Designing a nanobody against N-(5'-phosphoribosyl)anthranilate isomerase

The surface this nanobody covers is formed by a helix and a neighbouring stretch of loop and helix, where aromatic and aliphatic side chains lie among charged ones. It belongs to N-(5'-phosphoribosyl)anthranilate isomerase from Chloroflexota, an enzyme of tryptophan biosynthesis. All structures and binding effects here are computed, not measured.

Target sequence: MKNKTKIKICGIKKFNNAKCVLENKADYLGLIFVKKSKRYINFLKAEKLIGEIKKTNYKTNIVGVFENESPETINDYMEKLKLDFAQIAGKFDDDLLGKIKYPKIVQISIKEDDNEKNILKIINHYRTLNHKILLDSFDKNIGGGTGKKFNWKLVKNIIKSENVFLAGGLNSKNIKEALNFLPWGVDISSGVEENGEKDNQKIAKFIKMVRKYEKH

Starting nanobody: QVQLQESGGGLVQAGGSLRLSCAASGNLNRFSVSGWYRQAPGKEREFVASISRGGNTLYADSVKGRFTISRDNAKNTVYLQMNSLKPEDTAVYYCAVKRITNIDYGTLIEYWGQGTQVTVSS

A model of the two together, with the target as the first chain:
């Protein structure tokens, strides 16, 4: 018996891509509310997209992604757009997180020189606070969200943890290697794109590869 | 700064029970998470259980179902109820309180107690 790996497809802006994600039964769908991101979606476009999604018989959780955003704005977006989770990136502390009234996915950027024991302490802290966690790569000059794979052996004992997403540079070429670490969940954005746009064939292929691996 | 005082350790036969207490000199609500850790001779300190300010808990697999963590805000005290004790539970048990601050990009701030010995005989 194998636990079903959770699948999150992030950076969705158009209904035809959202429909693909829903039909392939991904567990989480991400909308990025970070203005500097090339995958950014503004409030009005997100409202229209979510309206179209709600006309379907969907079970996928809708995640709003925020970076360095105030709790007041996050709470307003979550309420008005009826989002299921807030993914929090950038600088934050326990007090800021406590002001956000909705379920959270806390994004943690893994540096090449990080210590697994220290990362585990931070992850267990957030898990005690009942947050989900997303592990992403870190670049000194860019910060998190680089799309580059980090050394998963540094966090091999953490990746299995409940409510922990493995992210950062996942694609169809490396997903089998990532799945050998038995992650609770996986998150992908650029790895299902073609020429900077979401590609439905790549989305479907990625989800099918994860589901096929689970049967083994 | 906060000072933590553990109590309730001792010698107990396998299958027995103990209740550890951790009294804080300051307001526990300054910290988002409180927890218990243990260190057996020759081993690294390991996580046992934690509890959030809001009452959410997390347990190590080795103690799940046997140990229960709780807190009493009025007494500024964190408890660890240990049932069905095994010789492998023998260790010095440490209380800790923790929070994450934004000062150093999510730096985990920790304060630790001095520890209390728990010895489980066969």
């Amino acid at each position: 018996m194998k636990n079903k790996t959770k699948i999150k497809i992030c950076g969705i802006k158009k209904f035809n891509n959202a429909k693909c994600v829903l039909e392939n039964k991904a567990d989480y769908l991400g909308l990025i509310f970070v203005k500097k991101s090339k995958r950014y979606i503004n409030f009005l476009k997100a409202e229209k997209l979510i309206g179209e999604i709600k006309k379907t018989n969907y079970k996928t959780n809708i995640v709003g992604v925020f970076e360095n955003e105030s709790p007041e704005t996050i709470n307003d977006y979550m309420e008005k757009l009826k989002l299921d989770f807030a993914q929090i990136a950038g600088k934050f502390d326990d007090d800021l997180l406590g002001k956000i009234k909705y379920p959270k996915i806390v994004q943690i950027s893994i540096k090449e020189d990080d210590n697994e024991k220290n990362i585990l302490k931070i992850i267990n802290h957030y898990r005690t606070l009942n947050h989900k966690i997303l592990l992403d790569s870190f670049d000194k000059n860019i910060g998190g969200g680089t799309g580059k794979k980090f050394n998963w052996k540094l966090v091999k004992n953490i990746i299995k943890s409940e409510n922990v997403f493995l992210a950062g540079g996942l694609n169809s070429k490396n997903i089998k290697e990532a799945l050998n670490f038995l992650p609770w969940g996986v998150d992908i954005s650029s790895g299902v794109e073609e020429n900077g746009e979401k590609d439905n064939q790549k989305i479907a292929k990625f989800i099918k590869m994860v589901r096929k691996y689970e049967k083994h | 700064q906060v000072q933590l005082q553990e109590s309730g350790g001792g010698l107990v036969q396998a299958g027995g029970s103990l209740r550890l207490s951790c009294a804080a000199s300051g307001n526990l609500n300054r910290f988002s998470v409180s927890g218990w850790y243990r260190q057996a001779p020759g081993k690294e300190r390991e996580f046992v259980a934690s509890i959030s300010r809001g009452g959410n808990t997390l347990y190590a697999d080795s103690v799940k179902g046997r140990f229960t963590i709780s807190r009493d805000n009025a007494k500024n005290t964190v408890y660890l109820q240990m049932n069905s004790l095994k010789p492998e539970d023998t260790a010095v048990y440490y209380c800790a309180v923790k929070r994450i601050t934004n000062i150093d990009y999510g730096t985990l701030i920790e304060y630790w107690g001095q520890g209390t010995q728990v010895t489980v005989s066969s």

Numbering is sequential along each chain and follows no antibody scheme. Of the nanobody's three binding loops, CDR1 and CDR2 sit around target H125, T128 and L129. In CDR3, I100 rests against target H125 and Y126 while its backbone hydrogen-bonds to target D94. Each mutant is built from and compared with the reference, the best design so far.

1. What happens with I51Y in CDR2 and T101Y in CDR3? Prediction: the mutant comes out far behind. Neither tyrosine finds a substantial contact, and binder S50 and S52 both lose hold of target T128. A bulky ring between those serines may distort CDR2, though the two changes are not tested separately.

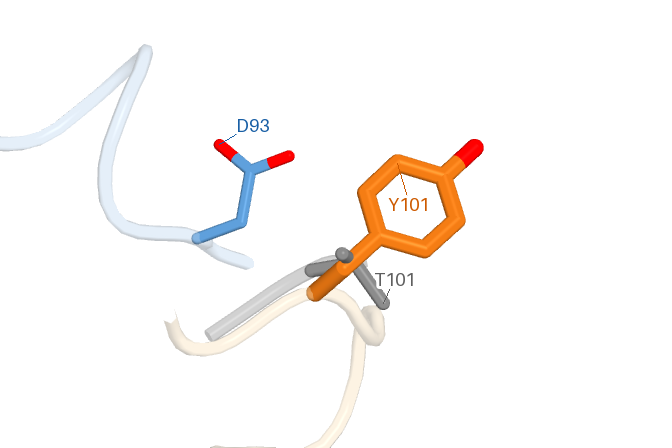
T101Y beside target D93, with the old side chain gray, the new one orange and the target's residues blue. Each close-up shows one of several predicted models, with close polar atoms joined by dashes; the text follows the consensus of the predictions, so the two can differ.

2. How do K98S and T101L, both in CDR3, fare? Prediction: the modelled interface deteriorates sharply. The mutant cannot be placed reliably on the target. Binder K98 and T101 only graze the surface in the reference, so their contacts do not explain the drop.

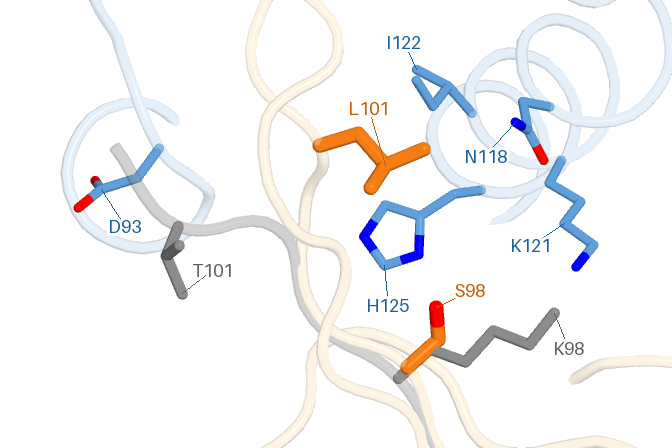
T101L and K98S, overlaid on the reference pose, with target D93, K121 and H125.

3. What about S32Y, N56Y, I100L and Y105F, spread across all three loops? Prediction: this combination is inferior by the score. Binder Y32 trades serine's hydrogen bonds with target D94 and H125 for one with D95. Binder L100 loses the backbone-to-backbone bond with target D94 and the contact with H125. These losses plausibly outweigh Y56's new contact with target T128 and the light touches made by F105.

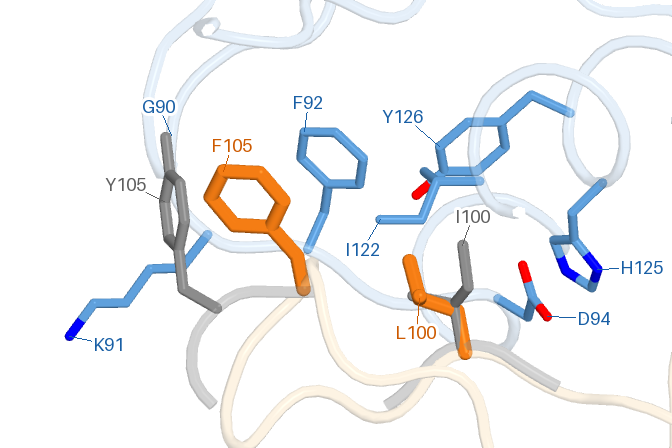
I100L and Y105F near target F92, D94, H125 and Y126.

4. What follows from L58N in CDR2 and I100W in CDR3? Prediction: binding is expected to weaken greatly. No dependable pose emerges. In the reference, binder L58 lies against target N124 and R127, and I100 against H125 and Y126. Asparagine offers less nonpolar surface and tryptophan may be too large, so either could be responsible.

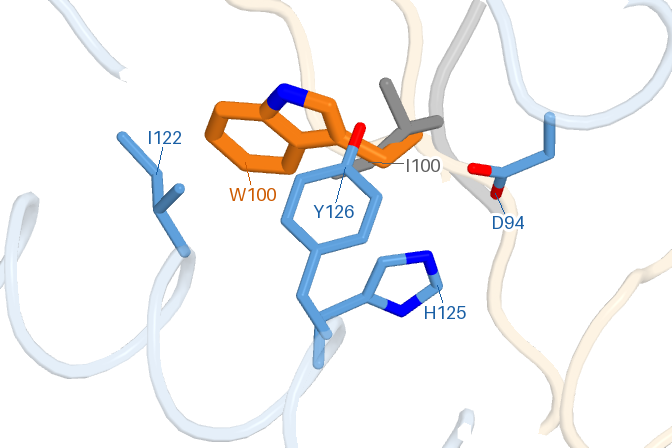
I100W with target D94, I122, H125 and Y126.

5. Where do S32L and V33T in CDR1, S50H in CDR2 and Y105T in CDR3 lead? Prediction: the mutant comes out behind. Binder T33 gains a hydrogen bond to target H125, but replacing the serines removes their bonds to target D94, H125 and T128. Binder position 105 stays peripheral. Small hydroxyl side chains seem to suit positions 32 and 50, although neither change is isolated.

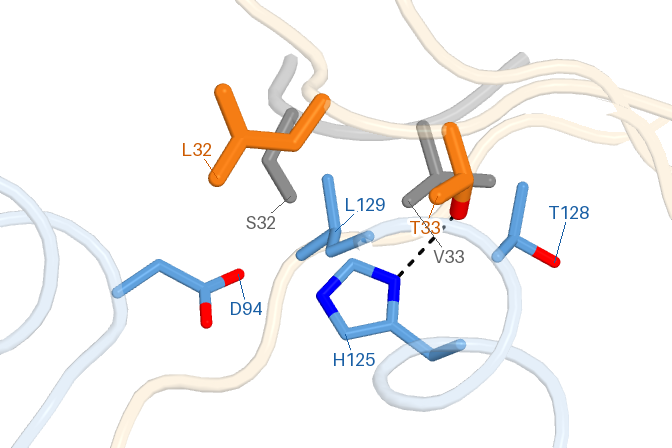
V33T and S32L against target D94, H125, T128 and L129.

6. How does CDR3 respond to I100P and N102S? Prediction: the result is far inferior by the score. The nanobody has no clear placement. Proline lacks an amide hydrogen and restricts the backbone, which could disrupt bonding to target D94. Serine may also give up N102's contacts with target F92 and D93.

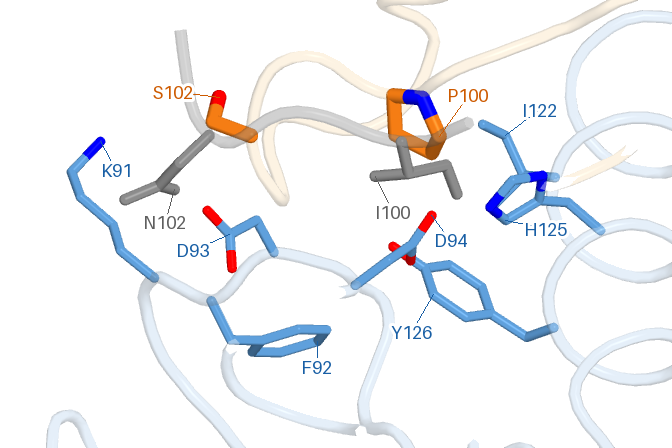
I100P and N102S near target F92, D93, D94 and Y126.

7. What do S32I and V33L in CDR1 do alongside R99P and N102T in CDR3? Prediction: the modelled interface deteriorates badly. The pose is too uncertain to read contacts from. Larger CDR1 side chains might crowd target H125 and L129, isoleucine cannot make serine's hydrogen bonds, and proline might bend CDR3 next to I100.

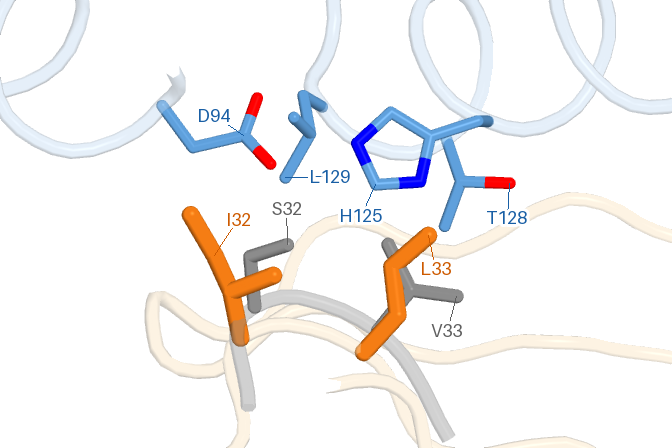
S32I and V33L with target D94, H125, T128 and L129.

8. What is the effect of V33Y, S50K, I51V and I100L, across the three loops? Prediction: the mutant falls far behind. Again, no trustworthy pose forms. Binder V33 and S50 both sit against target T128 in the reference, where tyrosine and lysine may not fit, but the other changes could contribute.

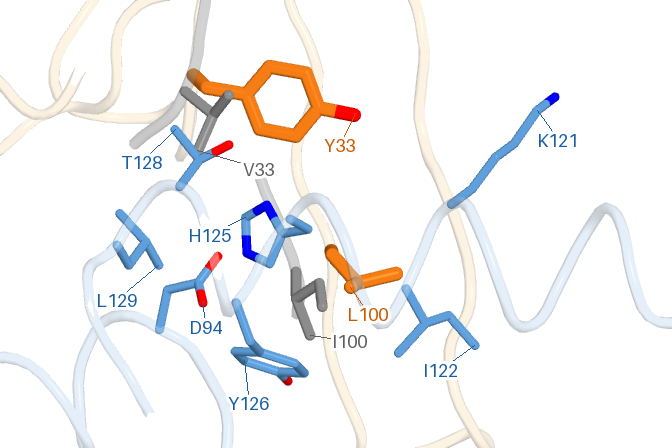
I100L and V33Y near target D94, H125, Y126 and T128.

9. What comes of D104Y and G106R in CDR3? Prediction: the mutant comes out ahead and becomes the reference. The original residues make little or no contact. Now binder Y104 lies against target K91 and F138, and its backbone bonds to K111. Binder R106 forms a salt bridge with target D114, hydrogen-bonds to the backbone of S109 and rests on I122, though it also nears the like charge of K111. Binder I103 additionally pairs its backbone with that of target F92. The gain probably reflects this wider CDR3 footprint.

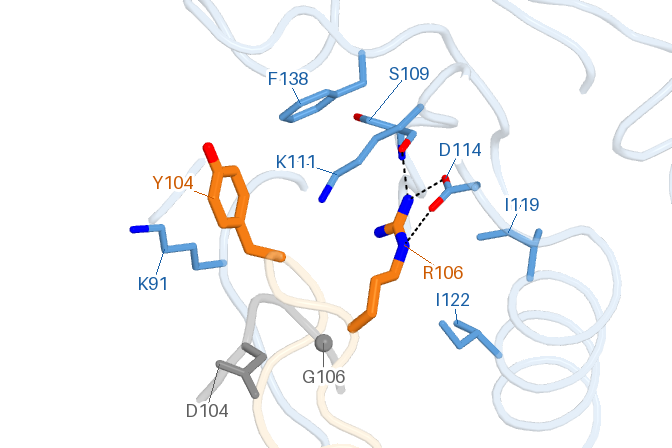
G106R and D104Y among target K91, S109, K111, D114, I122 and F138.

10. How do K98M and I103L in CDR3 compare with that reference? Prediction: the modelled interface improves, and both changes carry forward. Binder L103 keeps the backbone bond to target F92 and exchanges contact with target I122 for target V106. Binder M98, like the lysine, only brushes target K121 and H125, and Y104 loses its bond to target K111. Removing a positive charge near target K121 may help, as may the altered packing.

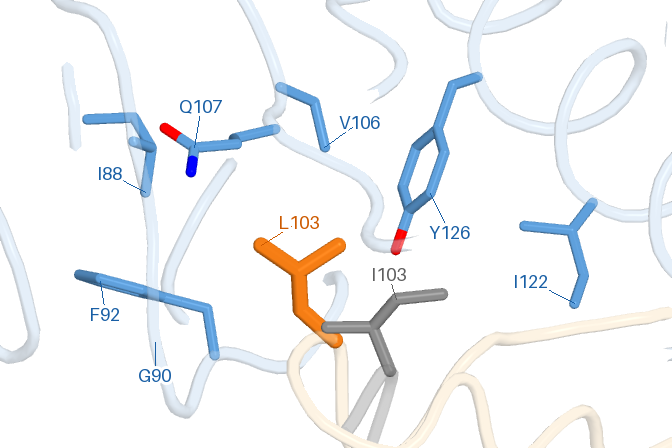
I103L with target F92, V106, I122 and Y126.

11. What about S34T in CDR1 with N102D, L103V and T107D in CDR3? Prediction: the mutant is superior by the score and takes over as the reference. The contacts do not readily say why. Binder T34 and D107 make no lasting contact, D102 only skims the target, and V103 keeps its hold on target F92 while losing V106 and Y126. Binder M98 now settles against target K121, but the S32 bond to target H125 and an R53 salt bridge to target D95 disappear.

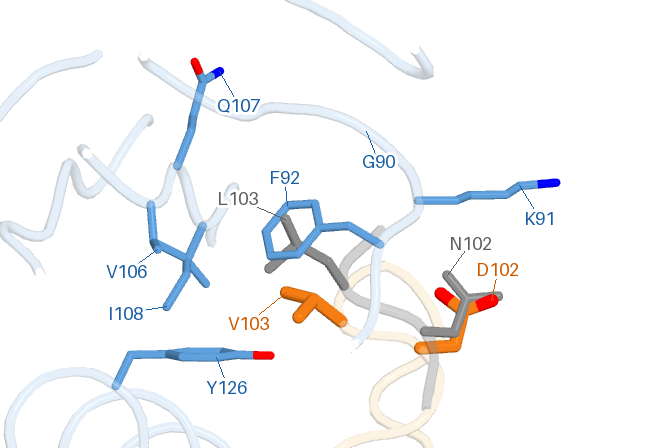
L103V and N102D near target K91, F92, V106 and Y126.

12. What happens when CDR3 takes M98A and D102N? Prediction: binding is expected to weaken greatly, so the reference stands. Alanine loses methionine's contact with target K121, and framework residue E44 leaves target K117. Binder N102 gains a hydrogen bond to the backbone of target G90 and contact with F92. Since earlier references also carry N102, the shortened side chain at 98 is the likelier cause, though this is not isolated.

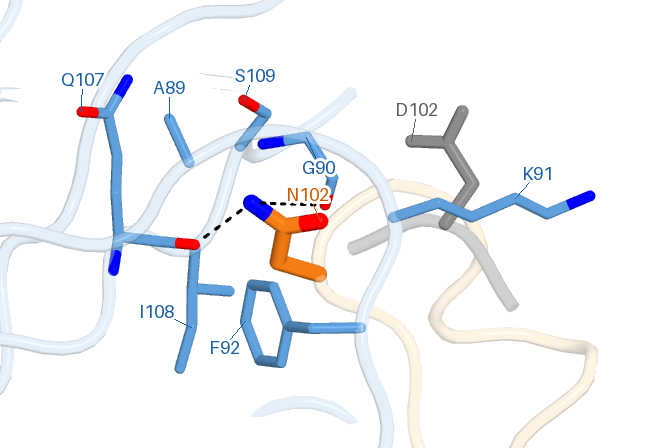
D102N, with the old binder overlaid on the new pose, beside target G90, K91 and F92.

13. How do N56H in CDR2 and I100S in CDR3 fare? Prediction: the pair comes out far behind. No convincing pose is found. Serine is probably too small and polar to replace isoleucine against target I122, H125 and Y126. The change at binder N56, which touches target N130, may also matter.

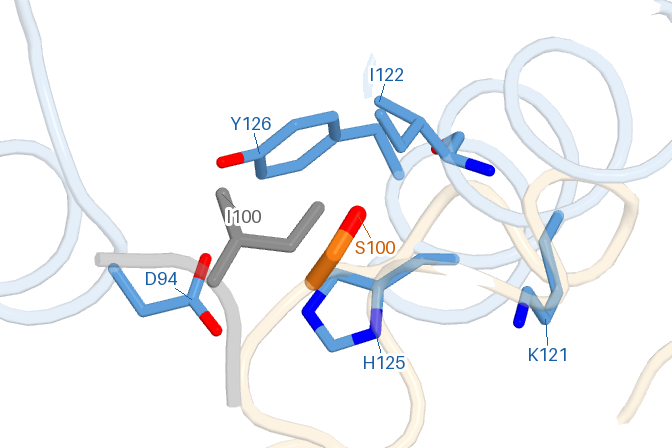
I100S, overlaid on the reference pose, with target D94, I122, H125 and Y126.

14. What do I100V and L108I in CDR3 do? Prediction: the mutant is about level by the score, and neither change is kept. Binder V100 retains the backbone bonds to target D94 and the packing against H125 and Y126, but loses I122. Binder I108 now meets target K121 and I122, which may compensate. Valine, like isoleucine, branches close to the backbone and may preserve the loop's shape.

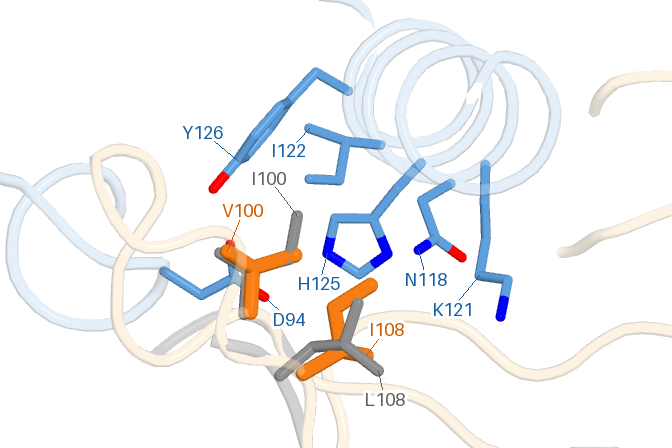
I100V and L108I with target D94, K121, I122, H125 and Y126.

15. Where do R99K and T101M in CDR3 lead? Prediction: the modelled interface holds roughly steady, and the reference stays. Binder K99 still lies against target D94 and adds a salt bridge to D95, while M101, like threonine, only grazes target F92 and D93. Surface salt bridges compete with water, which may be why this one brings no evident gain.

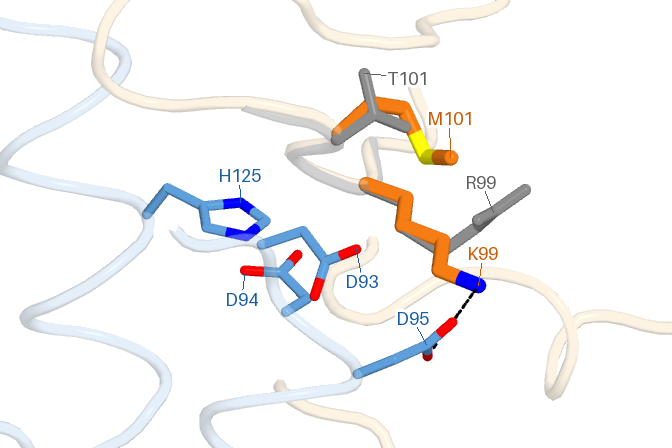
R99K and T101M beside target D93, D94, D95 and H125.

The best design overall is mutant 11, which carries S34T, K98M, N102D, I103V, D104Y, G106R and T107D relative to the start. It comes out far ahead of the starting nanobody in the prediction, with a confidently modelled interface.

Final nanobody: QVQLQESGGGLVQAGGSLRLSCAASGNLNRFSVTGWYRQAPGKEREFVASISRGGNTLYADSVKGRFTISRDNAKNTVYLQMNSLKPEDTAVYYCAVMRITDVYYRDLIEYWGQGTQVTVSS

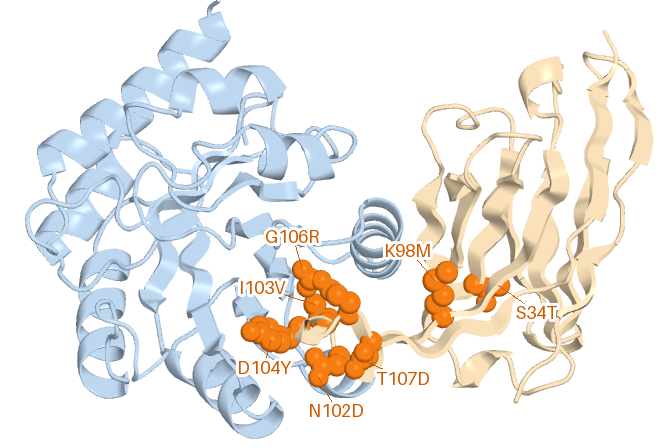
The final complex, with the target pale blue, the binder pale orange and side chains that differ from the start as orange spheres.

What does this target want from a binder? The predictions favor a CDR3 that pairs its backbone with target D94 through position 100 and with target F92 through position 103. Isoleucine or valine suits 100, and an aliphatic residue suits 103. The favored design also has tyrosines at 104 and 105 against target K91, arginine at 106 reaching target D114, and methionine at 98 and glutamate at 110 meeting target K121.

In CDR1 and CDR2, the predictions favor keeping compact residues: S32 bonding to target D94, V33 against the target helix and S50 bonding to target T128, with L58 alongside. They argue against bulkier side chains at binder positions 32, 33, 50 and 51, very short ones at 98, and proline, serine, leucine or tryptophan at 100. Because every mutant combines changes, each of these preferences remains an inference.